Engineer: The target is RNA 2',3'-cyclic phosphodiesterase from Candidatus Verstraetearchaeota. Its site spans strands and loops that mix aromatic and charged side chains.

The target sequence is: MEVIRAFIAFEIDENIKNEIMKIENKIKENEIDVKLVERENLHITLKFLGNVEGRLLEKIFNMLDNIKEKKFEISIEDIGAFPNEKYMRVLWVGIKEGRENIIRIQKELDNKLLPLGFKKEEDFIPHITFGRIRSFKNKEKLMKIFEEYRGYFFGKCIIDRLVLKKSILTPHGPIYHNLKEVFFD

The starting design, a 71-residue minibinder, is: MSEEFEQLVELLKKMGEEPNNEEYKEEYIRLFKKYLKNHSEEDIYKALNISGELMGDDYGGDLFTQKLFKN

Folding the sequences together gives this model.
């Protein structure tokens, strides 16, 4: 019996990843204690499914086959942190244009997953995580980086599919594998 | 020295042993909210790092971290 850690996401364009990596490089140069997200792992999460066994996974595959959506454009803009800027743990860049469409699709996923036992997400915020702070070391330098990127325009991309991903946690960060893709028209 | 920190760590160990036990997660959230009110930013980051490592350095762990600060 196999149980996997799974989530549903959008992929982003290489040019957006290049822009985000500039922030990550500045963090490295300033010796800020952040566990940085690998370039290949940058994405927009819509729904975290947690640990899913094979029968439930098949039901999720069937649900995903019934999703019909059109391609749409998003803009990646601004920088932020969860839970907040006082206790910065999760560092992210945001989405401005197309944000409402992402939220609409996330709500549709919540509704379709509810009968399968998945709790709806509250206060969903579209974002791309690029790092997780491990300590208070050099936080003042991180705040300077945040001021530099407030309102910054990283670029635009087309969202053309949903991806179901498997997450394998390792001490060096997660490894992701695509299990299923659902292409938009 | 901090009994409150050790209580948090002990509960995280129980959560690791029983990851589907929602009672341990709810109790951790309650204790952490008390901890947040009474401890320095440095102490809070120590607790967040340990809980983040247990819950995962991915979106799932990030959701847990956000629950610690909700209301």
């Amino acid at each position: 019996m196999e149980v996997i850690r799974a989530f549903i996401a959008f992929e982003i364009d290489e040019n957006i990843k290049n822009e985000i990596m500039k922030i990550e490089n500045k963090i490295k140069e300033n010796e800020i204690d952040v566990k940085l997200v690998e370039r290949e792992n940058l994405h927009i999460t819509l729904k975290f499914l947690g640990n899913v066994e094979g029968r439930l996974l098949e039901k999720i595959f069937n649900m995903l086959d019934n999703i019909k959506e059109k391609k749409f454009e998003i803009s990646i803009e601004d920088i932020g942190a969860f839970p907040n800027e006082k206790y910065m743990r999760v560092l992210w860049v945001g989405i401005k244009e197309g944000r409402e469409n992402i939220i609409r699709i996330q709500k549709e996923l919540d509704n379709k997953l509810l009968p399968l036992g998945f709790k709806k997400e509250e206060d969903f915020i579209p974002h791309i995580t690029f790092g997780r702070i491990r300590s208070f070391k050099n936080k003042e330098k991180l705040m300077k980086i945040f001021e530099e990127y407030r309102g910054y325009f990283f670029g635009k991309c087309i969202i053309d599919r949903l991806v179901l991903k498997k997450s394998i946690l390792t001490p060096h960060g997660p490894i992701y594998h695509n299990l299923k893709e659902v292409f938009f028209d | 020295m901090s009994e409150e920190f050790e209580q948090l760590v002990e509960l995280l160990k129980k959560m690791g042993e029983e990851p589907n036990n929602e009672e341990y997660k709810e109790e951790y959230i309650r204790l952490f909210k008390k901890y947040l009110k009474n401890h320095s930013e440095e102490d809070i980051y120590k607790a967040l790092n340990i809980s983040g490592e247990l819950m995962g350095d991915d979106y799932g762990g990030d959701l847990f971290t956000q629950k610690l600060f909700k209301n």

How do they meet?

Analyst: All structures and outcomes here are computed predictions, not experimental measurements. The binder's third helix lies against target Tyr87, Arg89 and Phe136. The following loop offers aspartates to target Arg5, Lys35 and Arg132, and the fourth helix reaches target Phe82 and Pro83.

Engineer: Each step makes a replacement in the baseline, the best design so far. What does D58N do?

Analyst: Binder Asp58, in that loop, forms a salt bridge with target Arg5, hydrogen-bonds to Ser167 and touches Leu169. With asparagine, computed binding is about the same, so the baseline stands. Asn58 keeps the Ser167 bond and meets target Phe48, giving up Arg5 and Leu169. The charge appears dispensable, though new contacts from binder Pro19 and Asn20 may compensate.

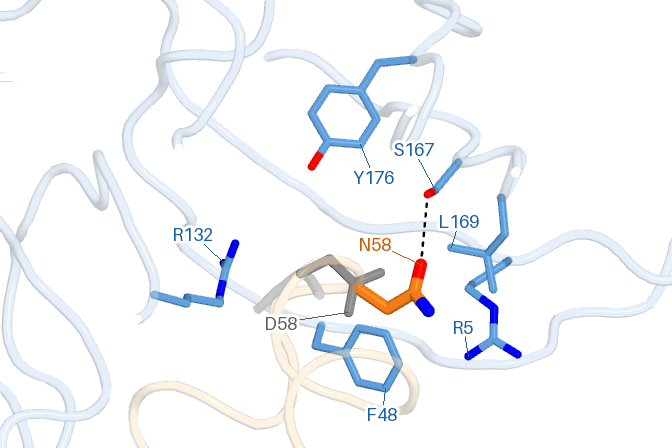
D58N, with the old side chain gray, the new one orange, and target residues including Arg5, Phe48 and Ser167 blue. Dashes in these pictures mark polar contacts in a single prediction; the text goes by what most predictions agree on, which may be fewer bonds.

Engineer: What about Y45F, in the third helix?

Analyst: Binder Tyr45 rests against target Tyr87, Met88, Ile133 and Phe136, and hydrogen-bonds to Lys139 and the Met88 backbone. The variant is more likely to bind, by the model, and becomes the baseline. Phe45 loses both hydrogen bonds but keeps the packing and adds target Arg89, Arg134 and Ser135. Without its hydroxyl, the ring probably settles more snugly among these residues.

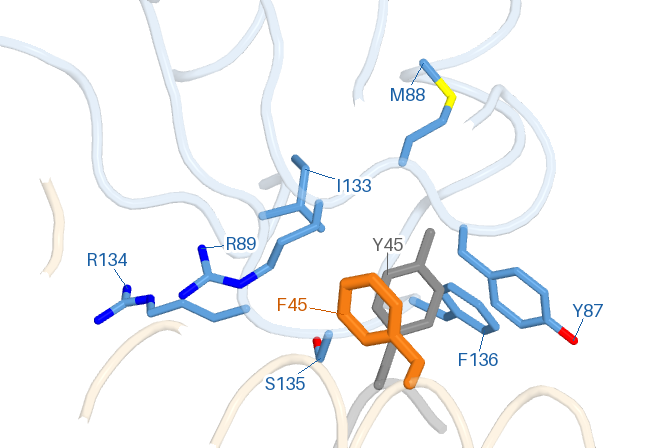
Y45F among target Tyr87, Met88, Arg89, Ile133 and Phe136.

Engineer: And G60P, in the acidic loop?

Analyst: Binder Gly60 only grazes target Arg5 and Phe48. Computed binding hardly moves, and glycine stays. Proline leans on Phe48, while binder Phe45, Asn49 and Asp57 lose contact with target Arg89. The gains and losses may cancel.

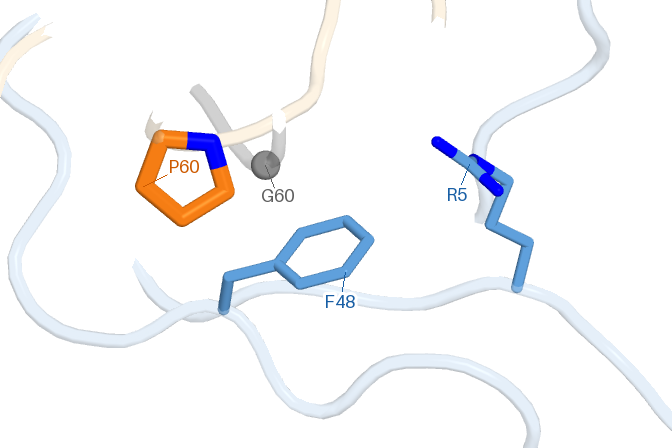
G60P beside target Arg5 and Phe48.

Engineer: How does K70H fare, near the binder's C-terminus?

Analyst: Lys70 makes a salt bridge with target Asp123. Computed binding goes down with histidine, so the replacement is dropped. His70 still touches Asp123 and hydrogen-bonds to it, but a mostly neutral ring is probably a poor substitute for lysine's positive charge.

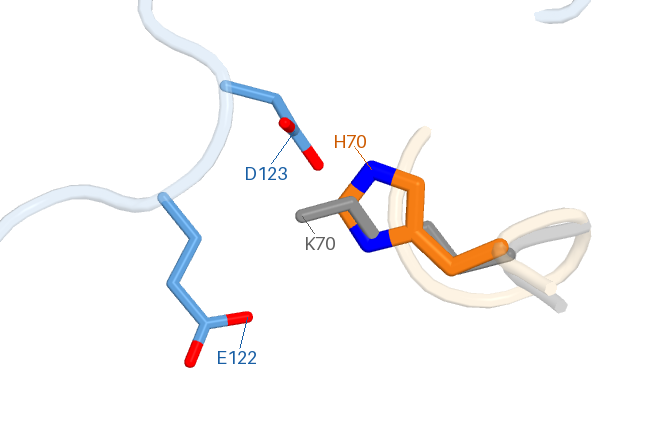
K70H near target Glu122 and Asp123.

Engineer: What about K70T at the same position?

Analyst: This also removes the lysine paired with target Asp123. By the model, the design is less likely to bind, and Lys70 remains. Threonine finds no lasting contact with the target. Both replacements suggest that this acidic loop favors a long, positive partner.

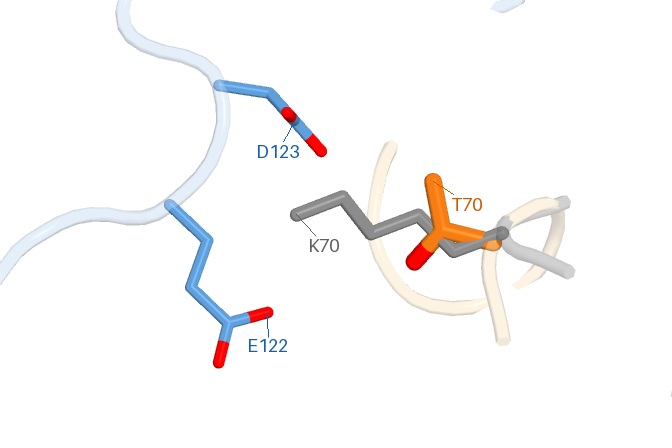
K70T with target Glu122 and Asp123.

Engineer: What happens with L63I, in the fourth helix?

Analyst: Binder Leu63 brushes target Phe48 and Glu121. The replacement sends computed binding down and is not kept. Ile63 retains only faint contact with Glu121, and binder Tyr59 loses its hydrogen bond to that residue. Binder Thr65 also leaves target Pro83. Isoleucine branches next to the backbone, which may sit awkwardly in this part of the helix.

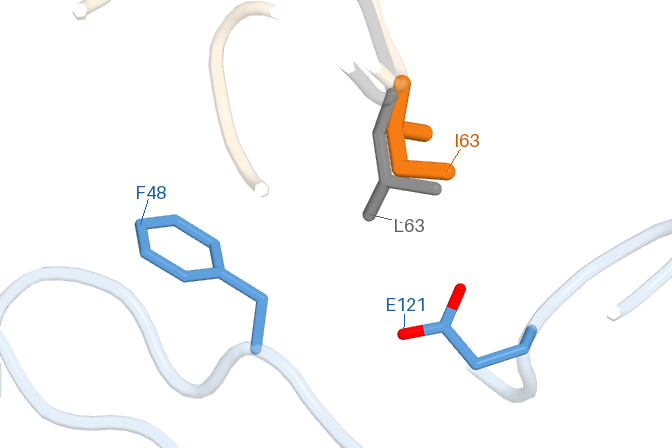
L63I beside target Phe48 and Glu121.

Engineer: And E42N, in the third helix?

Analyst: Binder Glu42 has only glancing contact with target Phe136. The model makes this variant less likely to bind, so the baseline holds. Asn42 touches Phe136 just as lightly, leaving the result unexplained by contacts. Losing the charge or glutamate's helix-forming tendency could matter.

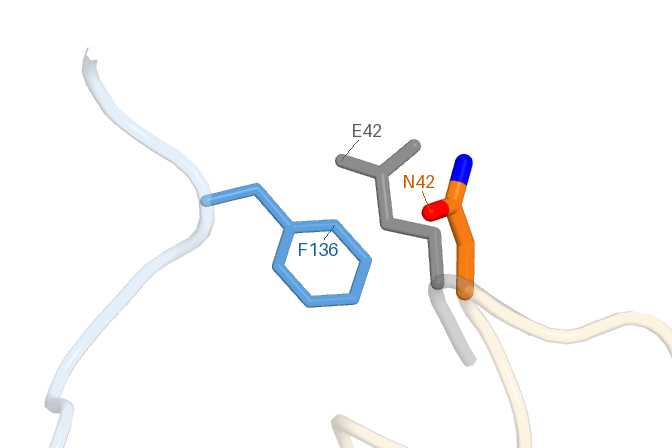
E42N next to target Phe136.

Engineer: Back at binder position 63, what does L63Q do?

Analyst: The leucine, again, skims target Phe48 and Glu121. Computed binding stays roughly level, and Leu63 is retained. Gln63 hydrogen-bonds to Glu121 while binder Tyr59 stops doing so. That exchange, or the absence of a branch near the backbone, may explain why glutamine is tolerated where isoleucine is not.

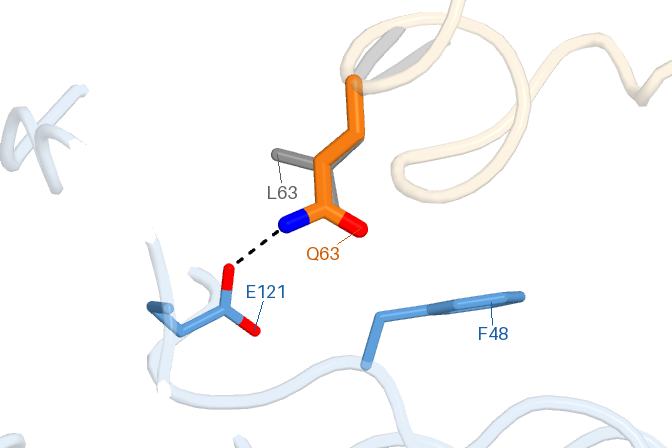
L63Q with target Phe48 and Glu121.

Engineer: How about D58E?

Analyst: Binder Asp58 pairs with target Arg5 and contacts Ser167 and Leu169. With glutamate, computed binding goes down, so aspartate stays. Glu58 keeps the Arg5 and Ser167 interactions and adds target Phe48 and Arg132, but neighboring binder Asp57 loses its salt bridge to target Lys35. Since asparagine is tolerated, length seems to matter more than charge here, perhaps because an extra carbon displaces the loop.

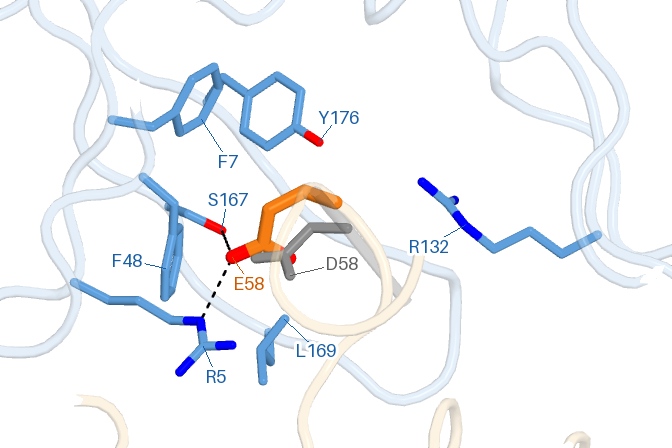
D58E among target Arg5, Phe48, Arg132, Ser167 and Leu169.

Engineer: What comes of N49V, in the third helix?

Analyst: Binder Asn49 hydrogen-bonds to target Arg89 and lies against Arg134. Computed binding goes up, and valine joins Phe45 in the baseline. Val49 nestles against both arginines, and binder Glu53 gains a salt bridge with Arg134. Arginine has a hydrocarbon stem beneath its charged tip, which plausibly suits a small nonpolar neighbor.

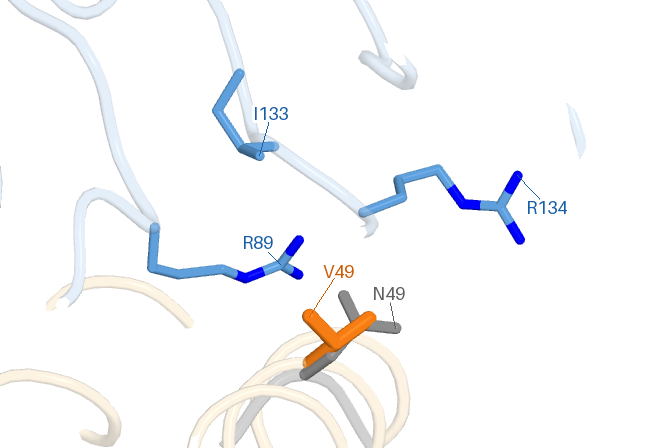
N49V beside target Arg89, Ile133 and Arg134.

Engineer: And T65Y, in the fourth helix?

Analyst: Binder Thr65 touches target Arg89. This step yields a design more likely to bind, by the model, and it is carried forward. Tyr65 reaches target Phe82, Pro83 and Val90, and both contacts Arg89 and hydrogen-bonds to it. The ring probably fills a nonpolar patch that threonine cannot span, outweighing the salt bridges lost from binder Glu53 to target Arg134 and from binder Asp57 to Arg89.

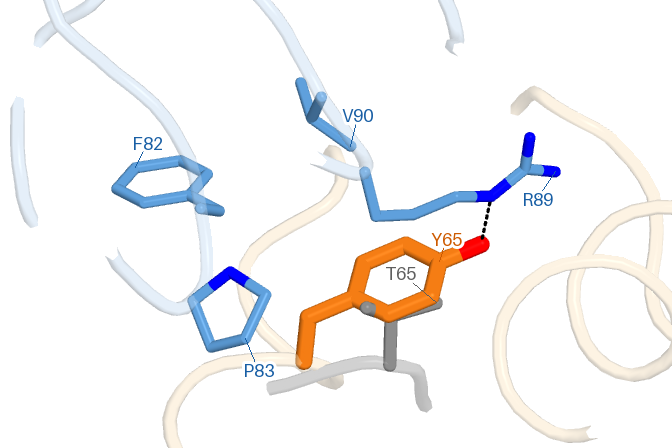
T65Y among target Phe82, Pro83, Arg89 and Val90.

Engineer: What does V49A do to that baseline?

Analyst: Binder Val49 sits against target Arg89 and Arg134, with a backbone hydrogen bond to Arg89. The design is about as likely to bind as before, by the model, so valine stays. Alanine keeps the backbone bond and the Arg134 contact but loses the packing against Arg89. A small nonpolar residue seems sufficient.

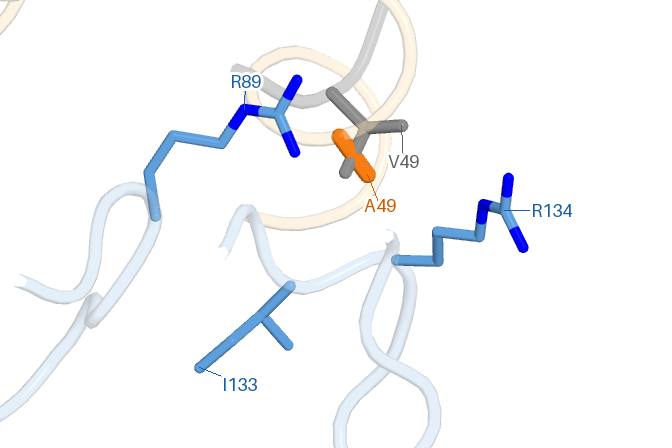
V49A near target Arg89, Ile133 and Arg134.

Engineer: How does E42W turn out?

Analyst: Binder Glu42 is just within reach of target Phe136. Tryptophan brings computed binding down and is set aside. Trp42 does settle against Phe136, but binder Phe45 loses target Met88 and Arg89, and binder Glu41 loses target Tyr87. The bulk may disturb nearby packing, although the asparagine result suggests that glutamate itself contributes something.

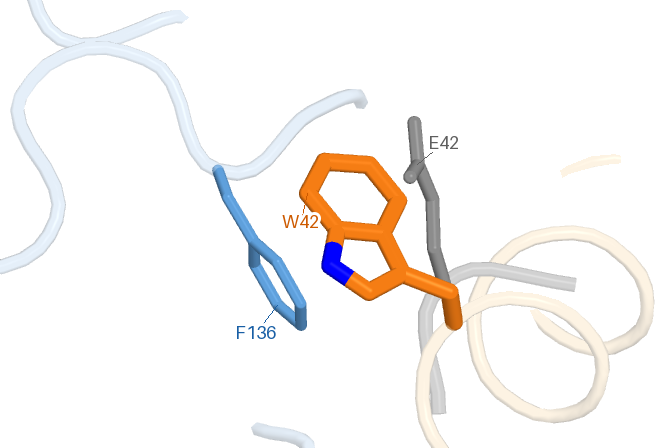
E42W beside target Phe136.

Engineer: What about N20G, in the loop before the second helix?

Analyst: Binder Asn20 hydrogen-bonds to the target backbone at Leu49 and Asn51 and touches Gly50. With glycine the design is less likely to bind, by the model, and the baseline is unchanged. Gly20 holds no consistent target contact. The likely cost is the amide that fastens this loop to the target strand, possibly along with added flexibility.

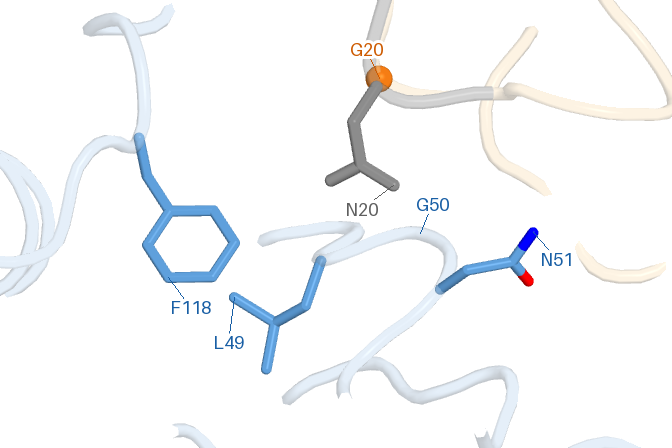
N20G alongside target Leu49, Gly50 and Asn51.

Engineer: And L48R, in the third helix?

Analyst: Binder Leu48 is tucked against target Pro83, Tyr87 and Arg89. Computed binding goes down sharply, so leucine stays. The model cannot place this variant on the target reliably, leaving no contacts to interpret. Presumably a long, positive side chain fits badly in a largely nonpolar spot beside another arginine.

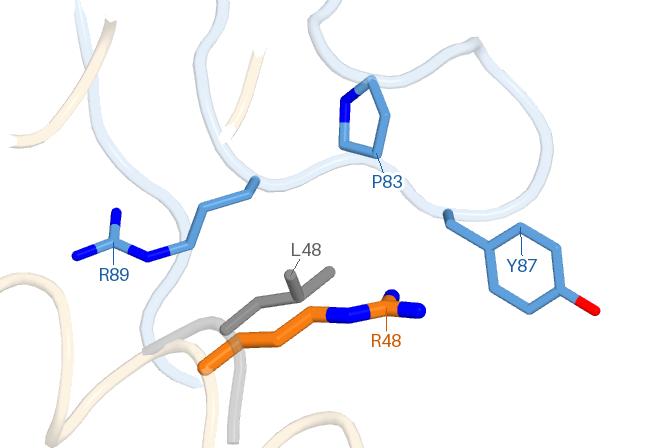
L48R with target Pro83, Tyr87 and Arg89.

Engineer: Which design ranks highest overall?

Analyst: The one carrying Y45F, N49V and T65Y. By the model, it is far more likely to bind than the start, and its interface is predicted with confidence.

Its sequence is: MSEEFEQLVELLKKMGEEPNNEEYKEEYIRLFKKYLKNHSEEDIFKALVISGELMGDDYGGDLFYQKLFKN

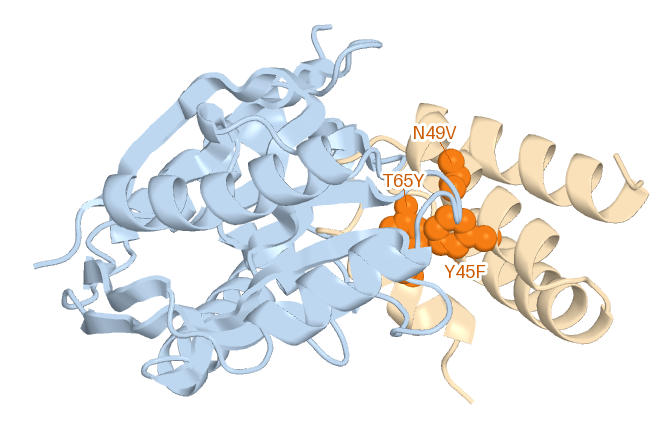
The whole final complex, with the target pale blue, the binder pale orange and the side chains changed by Y45F, N49V and T65Y as orange spheres.

Engineer: What does this target want from a binder?

Analyst: The predictions favor a largely nonpolar face against target Phe82, Pro83, Tyr87, Arg89 and Phe136. On the binder, that means phenylalanine at 45, leucine at 48, valine or alanine at 49, and tyrosine at 65.

Around that core, they favor polar groups with suitable reach: binder Asn20 for the target backbone, Lys70 for target Asp123, and an aspartate-sized residue at 58 for target Ser167. Binder Asp57 and Asp62 pair with target Arg132 in the final model, though no step tests them.

On the binder, the predictions argue against arginine at 48 above all. They also disfavor glutamate at 58, isoleucine at 63, glycine at 20, histidine or threonine at 70, and trading Glu42 for asparagine or tryptophan.